The target is a DUF3168 domain-containing protein from Azospirillum doebereinerae, and the binder is a nanobody. Every structure and outcome here is a model's prediction, plausible but untested by experiment.

Target sequence: MRLEAFQDRLHDAGLGTAGIDLFTYAMPSSAIEGVMLRATQTPTPINHEMPGYFPAGSFQLVVRAPDPDSGFTKVQACTVALDIRSETVGGYHVHHCRPRHLPLVSPQADGAGLEFAVTFDVNFSLD

Starting nanobody, numbered sequentially along the chain: QVQLQESGGGLVQAGGSLRLSCAASGNSYDRGLMGWYRQAPGKEREFVAAITVNGLTIYADSVKGRFTISRDNAKNTVYLQMNSLKPEDTAVYYCASGFGKYWGQGTQVTVSS

This is the structural model for those sequences.
């Protein structure tokens, strides 16, 4: 699944500009603020008896922010923008895209700020 | 940079309504998510509501169903319609932009019983 399709959804909501503070797959280690969509460590299974149907897809939203108020607000806004039911997104038919859990929060290196992570479950088809 | 100017605060009786406005100027990508926070005397500042440039809304649980956030992108202005006001809504209300990076000066809302 190409994550650029979901990045466009964040851009259209005004939650970042690609190449400035909105990234896909990788975010510069020097960035202290920004939003990224990245792959999870769990590969999406292929069901060869139902080709083109992927009920167990996933990706991770990562937000870096200088403080808790800005970080939780940005994560919540991104989560609302990525909460999808029965829509076509970048050539995928997305049946559901939903957050799996509340944000995981950790300090950035050297105490520069906070990093927020949310895994999304994606049930989608190629069409 | 983003500049924010709030208006519409005042004194109102419980059960009444007020509408806050926040006029914004400055670069457009720092105005993508705008919203309201409030701070009561002796309390921590708390989130109230936010709205994205394409109209997605987020509310604190304490104000859901009573407050409505909206925006007019042509005027770069965000509104907070506050209905069914309670004394616990008494606070200085701050407009925020850039995910809390920029703040207005605040407008006082006082709800009398």

The nanobody lies against the target's helices and a neighbouring loop. From CDR2, Thr52, Val53 and Asn54 gather around target Ala13, with Val53 making a backbone-to-backbone hydrogen bond to it. Binder Leu56 rests on target Val80 and Ala81, and binder Ile58 on target Gln76 and Ala77. Leu33 of CDR1 and Phe99 of CDR3 both meet target Leu15, while framework Tyr37 leans on target Asp69 and hydrogen-bonds to Thr73. Each step swaps binder residues in the current lead, initially this design.

What happens with Gly32→Ser, Leu33→Thr and Phe99→Gln together? Gly32 grazes target Ala13 and Gly14, Leu33 sits on target Leu15, Thr73 and Ala77, and Phe99 touches target Leu15 and Lys74. Predicted affinity falls sharply, and the model cannot place the variant reliably. Making two hydrophobic contacts polar may be costly, but so may giving the glycine a side chain.

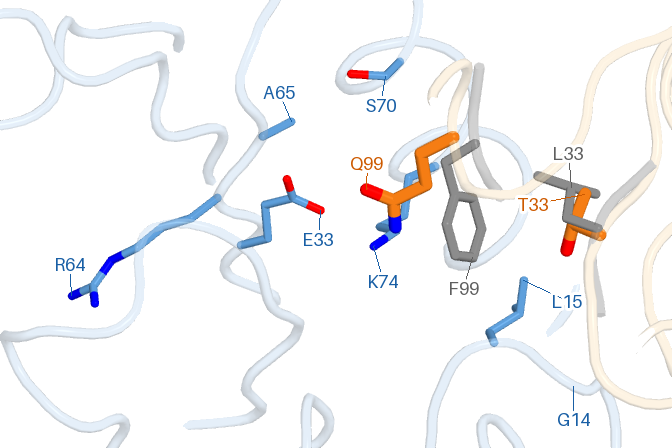
Phe99→Gln and Leu33→Thr laid onto the earlier pose near target Leu15, Ser70 and Lys74, with old side chains gray, new ones orange and target residues blue. Only one of the repeated predictions is pictured each time, with dashes for its possible hydrogen bonds; the text follows the consensus of the predictions, so the two can differ.

How does Thr57→Tyr fare, at a CDR2 position that only brushes target Val80? It ranks about the same, and the starting design stays. The tyrosine makes the same glancing contact, while binder Leu33 loses touch with target Thr73. The ring apparently finds nothing more to lie against.

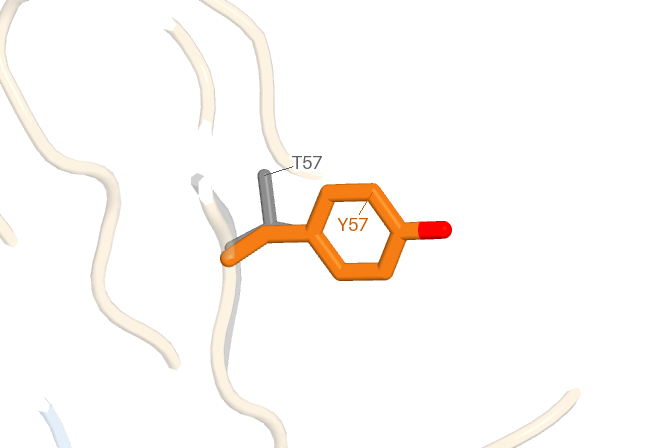
Thr57→Tyr, with no target residue close enough to be drawn.

What of Leu33→Val, Val53→Asn and Phe99→Ile? Leu33 and Phe99 share target Leu15, and Val53 covers target Ala13 and Gly14. The variant is a far poorer predicted binder, with no dependable pose. Valine and isoleucine remain hydrophobic but are shorter and branch near the backbone, so reach may matter here, though the asparagine could also be responsible.

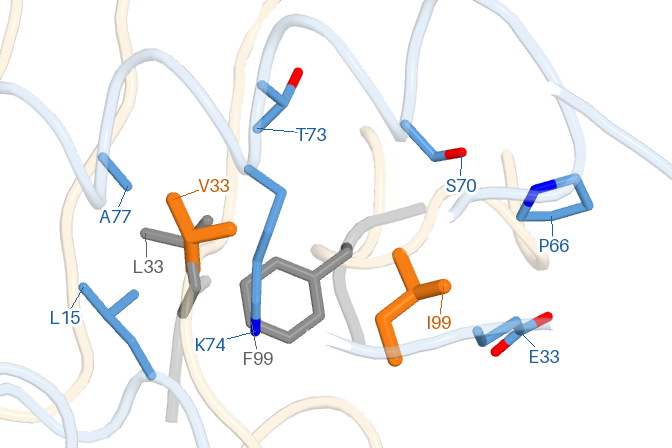
Phe99→Ile and Leu33→Val near target Leu15, Thr73, Lys74 and Ala77.

Where do Tyr29→Arg and Thr52→Met take the design? Tyr29 skims target Thr17 and Asp21, and Thr52 rests on target Ala13 alone. The pair comes out ahead in the prediction and becomes the current lead. Arg29 lies along target Thr17 and Ile20, and Met52 reaches past Ala13 to Leu15, Ala77 and Val80, although binder Leu33 loses target Thr73. A flexible, nonpolar methionine plausibly suits this hydrophobic patch, but either swap could account for the gain.

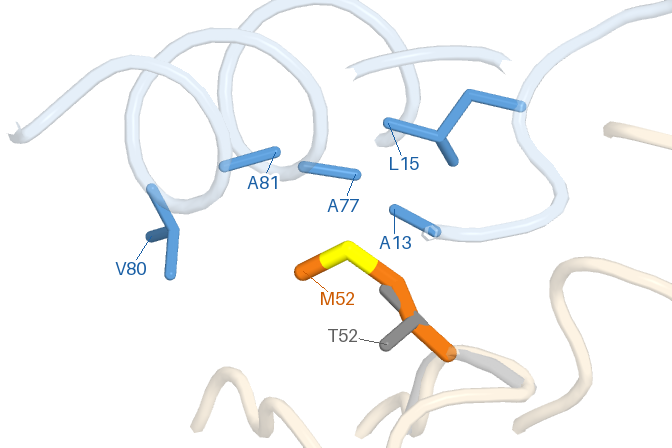
Thr52→Met among target Ala13, Leu15, Ala77, Val80 and Ala81.

Suppose we try Val53→His with Phe99→Gln, where the valine holds target Ala13 and the ring meets target Leu15 and Lys74? This ranks worse than the current lead. His53 keeps the backbone hydrogen bond but no longer nestles against Ala13. Gln99 keeps Lys74 and gains contact with target Ser70, including a backbone hydrogen bond, but gives up Leu15. The new polar contact probably does not repay the lost nonpolar ones.

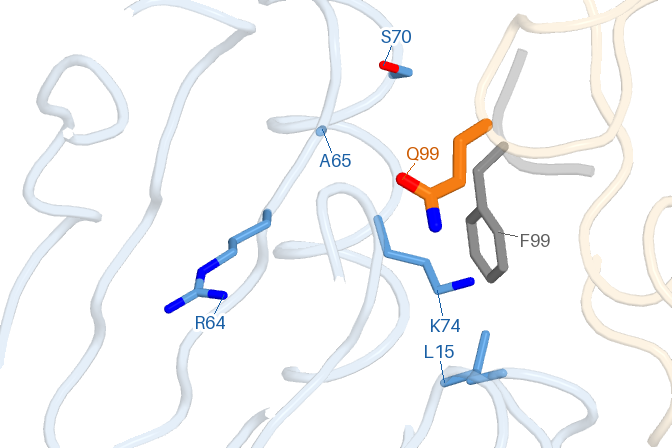
Phe99→Gln near target Leu15, Ala65, Ser70 and Lys74.

What does Ile58→Tyr do on its own, where the isoleucine lies against target Gln76 and Ala77? Predicted affinity falls steeply, and no convincing pose remains. The likely reason is that this spot on the helix accommodates a compact aliphatic side chain but not a long, rigid ring.

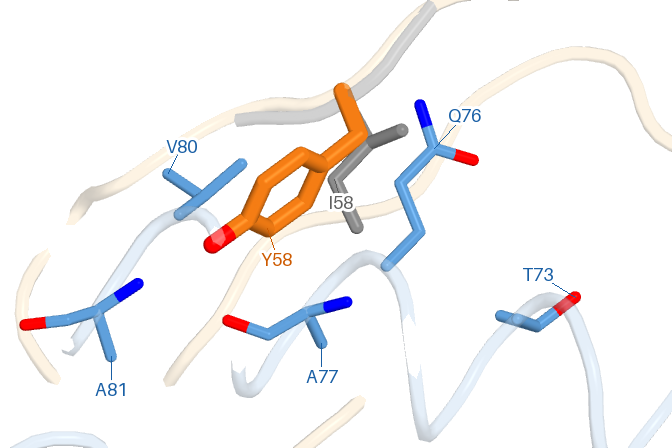
Ile58→Tyr laid onto the earlier pose beside target Gln76, Ala77 and Val80.

And Ala50→Val, at a CDR2 residue in faint contact with target Thr73? It comes out behind in the prediction. The valine's contact is just as faint, but its neighbours shift. Binder Ile58 gains target Val80 and binder Phe99 gains target Thr73, while framework Tyr37 and Phe47 stop pressing on target Asp69 and Thr73, respectively. The added bulk may disturb how the framework sits.

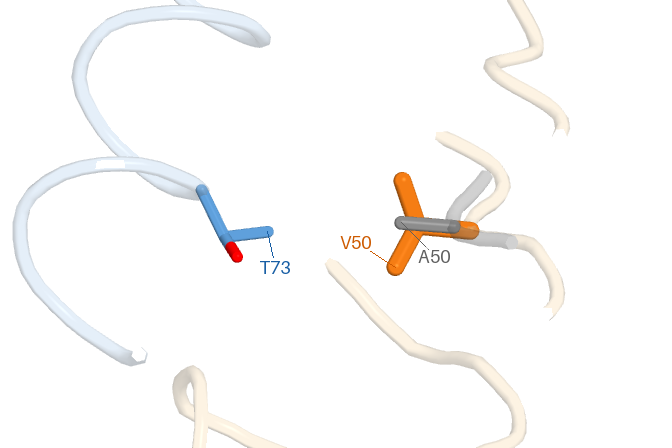
Ala50→Val beside target Thr73.

How do Ile58→Thr and Phe99→Glu compare with the current lead? The isoleucine rests on target Gln76 and Ala77, the phenylalanine on target Leu15 and Lys74. The variant ranks far worse and has no reliable placement. Glutamate might pair with Lys74, but target Asp21 and Glu33 are also nearby and could repel it. Both swaps also remove hydrophobic surface, so the cause stays open.

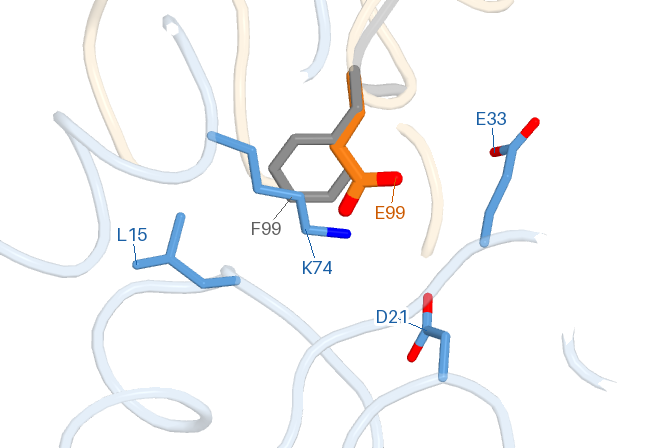
Phe99→Glu laid onto the earlier pose near target Leu15, Asp21, Glu33 and Lys74.

What follows from Arg29→Ser and Met52→Thr? The arginine touches target Thr17 and Ile20, and the methionine spans target Ala13, Leu15, Ala77 and Val80. The result is a poorer predicted binder. Ser29 makes no lasting contact, Thr52 reaches only Ala13, and binder Phe47 loses target Thr73. Length seems useful at one or both positions, though they have again changed together, and Arg29 and Met52 stay.

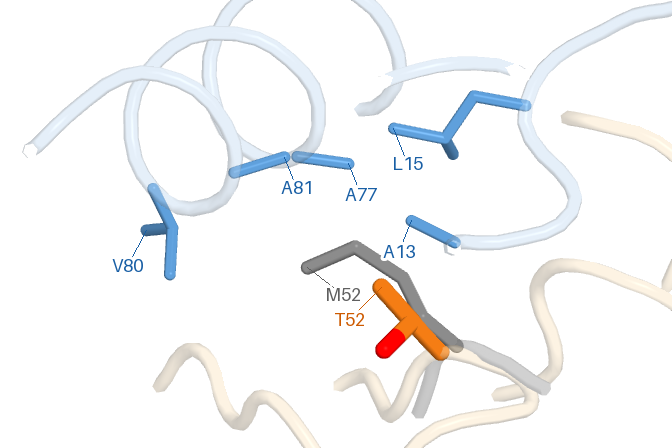
Met52→Thr among target Ala13, Leu15, Ala77, Val80 and Ala81.

What about Gly100→Asn in CDR3, where the glycine just grazes target Ser70? Predicted affinity rises, and Asn100 joins the current lead. The asparagine hydrogen-bonds to target Thr73 and binder Ile58 picks up target Val80, while binder Tyr37 and Phe47 ease off target Asp69 and Thr73, respectively. A small amide probably suits this polar stretch of helix, where glycine has no side chain to offer.

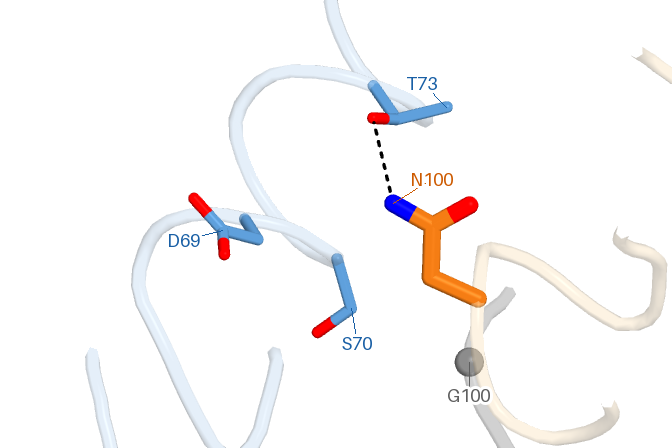
Gly100→Asn near target Asp69, Ser70 and Thr73.

How does the lone swap Gly32→Glu behave, at the CDR1 glycine that skims target Ala13 and Gly14? It ranks far worse, and the model settles on no pose. Either the charge or the mere presence of a side chain could be the trouble.

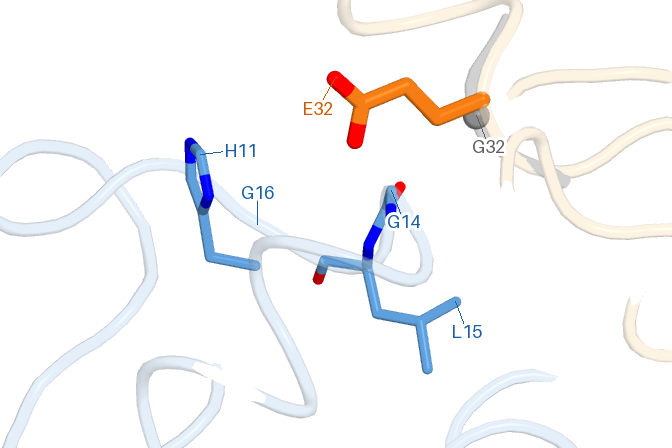
Gly32→Glu laid onto the earlier pose near target His11, Gly14, Leu15 and Gly16.

Does the smaller, neutral Gly32→Thr act differently beside the same target Ala13 and Gly14? It too comes out far behind in the prediction, with no trustworthy placement. Negative charge therefore seems unlikely to be the whole explanation.

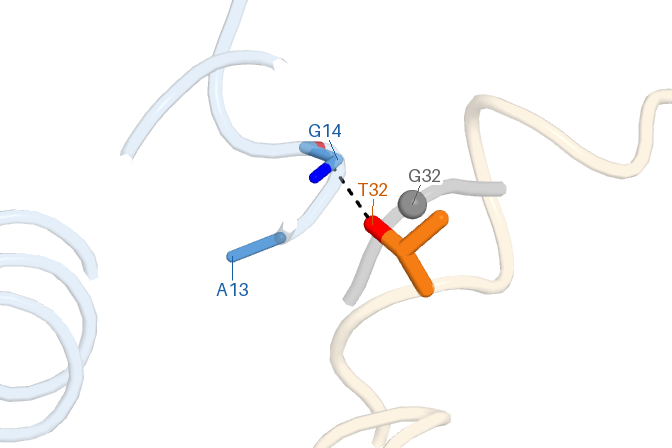
Gly32→Thr beside target Ala13 and Gly14.

What, then, of Gly32→Arg, which puts a flexible, positive side chain at that light contact with the target? Predicted affinity again falls sharply, and the pose is uncertain. Acidic, neutral and basic replacements all fare alike, so Gly32 stays. It probably lets CDR1 pass close to the target's loop, or permits a backbone shape that other residues resist.

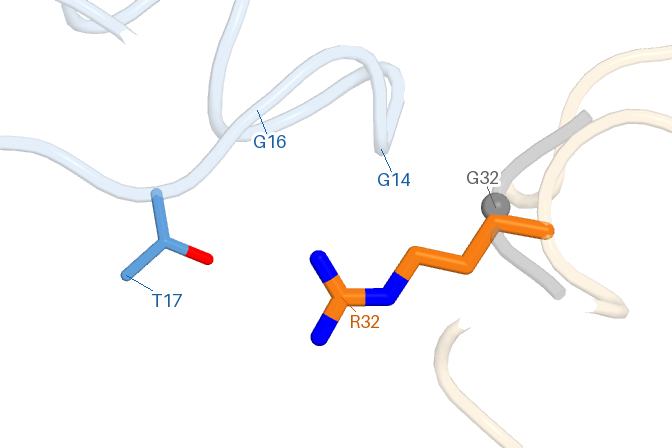
Gly32→Arg near target Gly14, Gly16 and Thr17.

What comes of the all-hydrophobic set Met52→Phe, Val53→Leu and Ile58→Met? Met52 covers target Ala13, Leu15, Ala77 and Val80, Val53 holds target Ala13, and Ile58 meets target Gln76, Ala77 and Val80. This variant ranks worse. Phe52 keeps the methionine's partners, and Leu53 keeps the backbone bond while resting on target Gly14 instead of Ala13, but Met58 retains only Val80.

Elsewhere, binder Phe99 gains target Ser70 and Thr73. However, binder Leu33 loses target Ala77, Leu56 loses target Ala81, and Tyr37 loses its hydrogen bond to target Thr73. The new shapes may together unseat the nanobody from the helix.

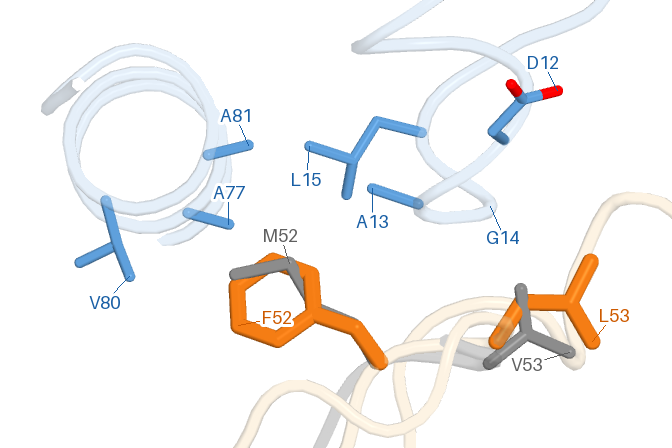
Met52→Phe and Val53→Leu near target Ala13, Gly14, Leu15, Ala77 and Val80.

How does Phe99→Trp turn out, replacing the ring that touches target Leu15 and Lys74? It is a better predicted binder and becomes the current lead. Trp99 leaves Leu15 but keeps Lys74, extends to target Glu33 and the strand residues Gly34, Val35, Val63 and Ala65, and hydrogen-bonds to target Asp21. Binder Arg29 also gains contact with target Thr17, and binder Leu33 with target Leu15 and Thr73. The indole likely fills a recess that phenylalanine only partly occupies, and its NH offers a donor suited to the aspartate.

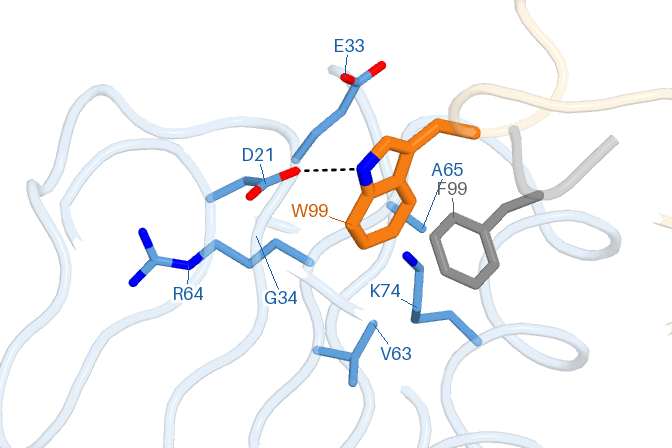
Phe99→Trp among target Asp21, Glu33, Gly34, Val63, Ala65 and Lys74.

What if we make Gly32→Ser, Asn54→Ser and Ile58→Ser at once? Gly32 skims target Ala13 and Gly14, Asn54 touches target Ala13, and Ile58 lies on target Gln76, Ala77 and Val80. The variant ranks far worse and cannot be placed with confidence. Losing the glycine or the isoleucine's packing might each be enough, so we learn little about position 54.

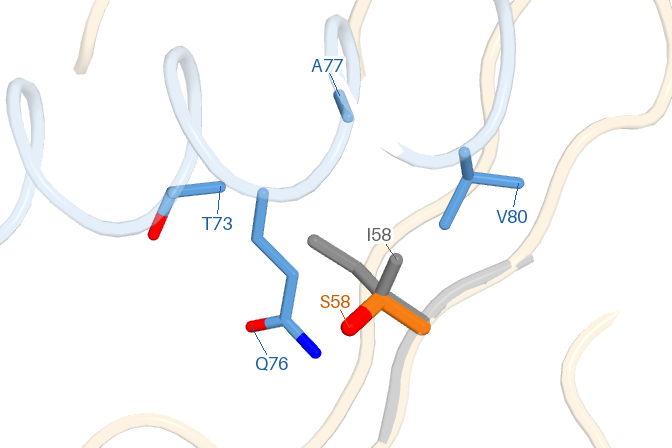
Ile58→Ser laid onto the earlier pose beside target Thr73, Gln76, Ala77 and Val80.

What difference does Val53→Ile make, where the valine covers target Ala13 and Gly14 and bonds to the Ala13 backbone? Predicted affinity is essentially unchanged, and the current lead keeps its valine. Isoleucine makes the same contacts, so the extra carbon seems to add little.

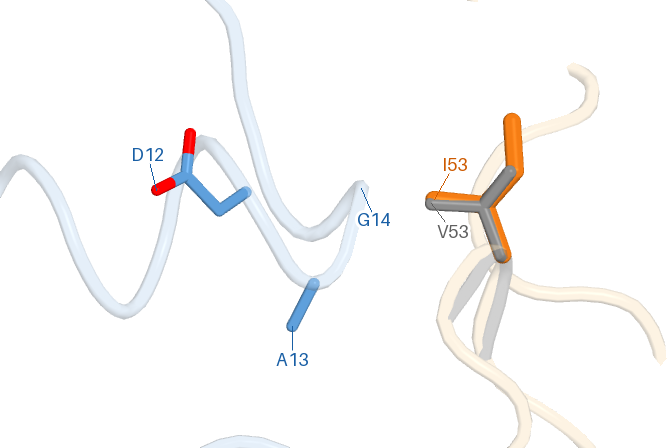
Val53→Ile beside target Asp12, Ala13 and Gly14.

How do Gly32→Asn and Thr57→Asp fare? The glycine grazes target Ala13 and Gly14, and the threonine grazes target Val80. They come out far behind in the prediction, without a credible pose. This fits the other replacements of Gly32, although a charge near Val80 may contribute.

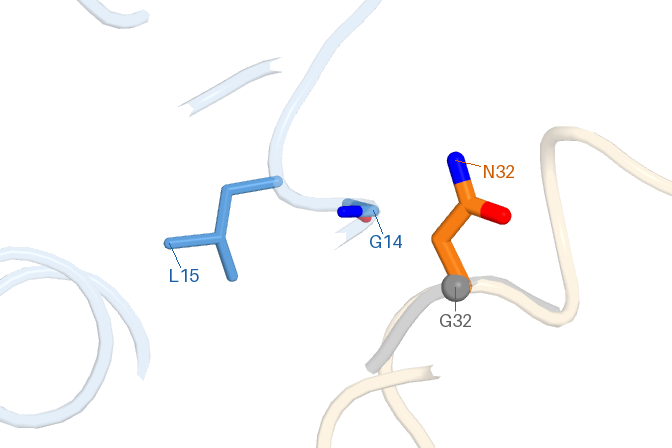
Gly32→Asn laid onto the earlier pose near target Gly14 and Leu15.

And what of Asp30→Leu, Val53→Ile and Tyr59→Ser? Asp30 has no stable contact with the target, Val53 sits on target Ala13 and Gly14, and Tyr59 brushes target Gln76. Predicted affinity rises, and all three swaps enter the current lead. Each new residue touches just what the old one did, so the contacts do not explain the gain. Since Val53→Ile alone makes little difference, the other swaps or the combination may act indirectly, perhaps through loop shape or overall charge.

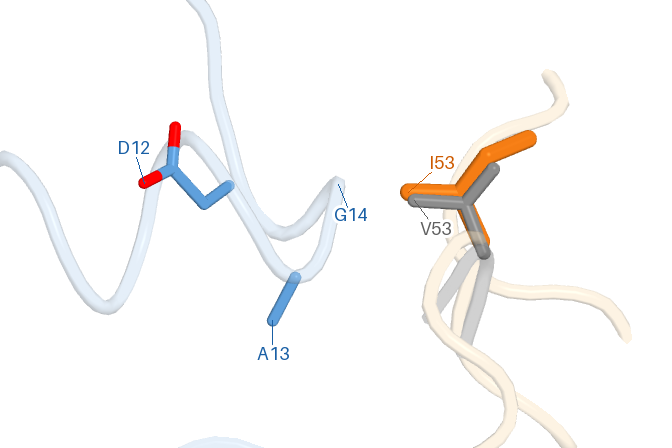
Val53→Ile beside target Asp12, Ala13 and Gly14.

That design is the best overall, a far better predicted binder than the start, with a confidently modelled interface. It carries Tyr29→Arg, Asp30→Leu, Thr52→Met, Val53→Ile, Tyr59→Ser, Phe99→Trp and Gly100→Asn.

Final nanobody: QVQLQESGGGLVQAGGSLRLSCAASGNSRLRGLMGWYRQAPGKEREFVAAIMINGLTISADSVKGRFTISRDNAKNTVYLQMNSLKPEDTAVYYCASGWNKYWGQGTQVTVSS

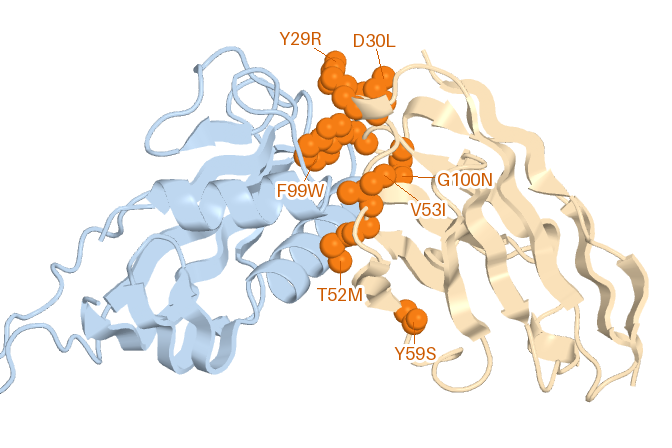
The whole final complex, with the target pale blue, the binder pale orange and the side chains that differ from the start as orange spheres.

So what does this target want from a binder? The predictions favor well-fitted nonpolar cover over target Ala13, Leu15, Ala77 and Val80. The binder supplies it with leucine at 33 and 56, a long, flexible methionine at 52 and a compact isoleucine at 58. At 53, valine or isoleucine serves, beside the backbone hydrogen bond to target Ala13. At 99 they favor tryptophan, which reaches the target's strands and hydrogen-bonds to its Asp21.

Around this core, the predictions favor polar partners. In the final model, binder Arg29 and Lys101 form salt bridges with target Asp21 and Glu33, respectively, and binder Tyr37 hydrogen-bonds to target Thr73 and the backbone of Asp69. Binder Asn100 now rests on target Ser70 rather than bonding to Thr73.

The clearest things to avoid in the binder are replacing Gly32, putting tyrosine at 58 and enlarging Ala50 to valine. Smaller or more polar residues at 33, 58 and 99 also look unfavorable in the predictions, though those appear only alongside other swaps.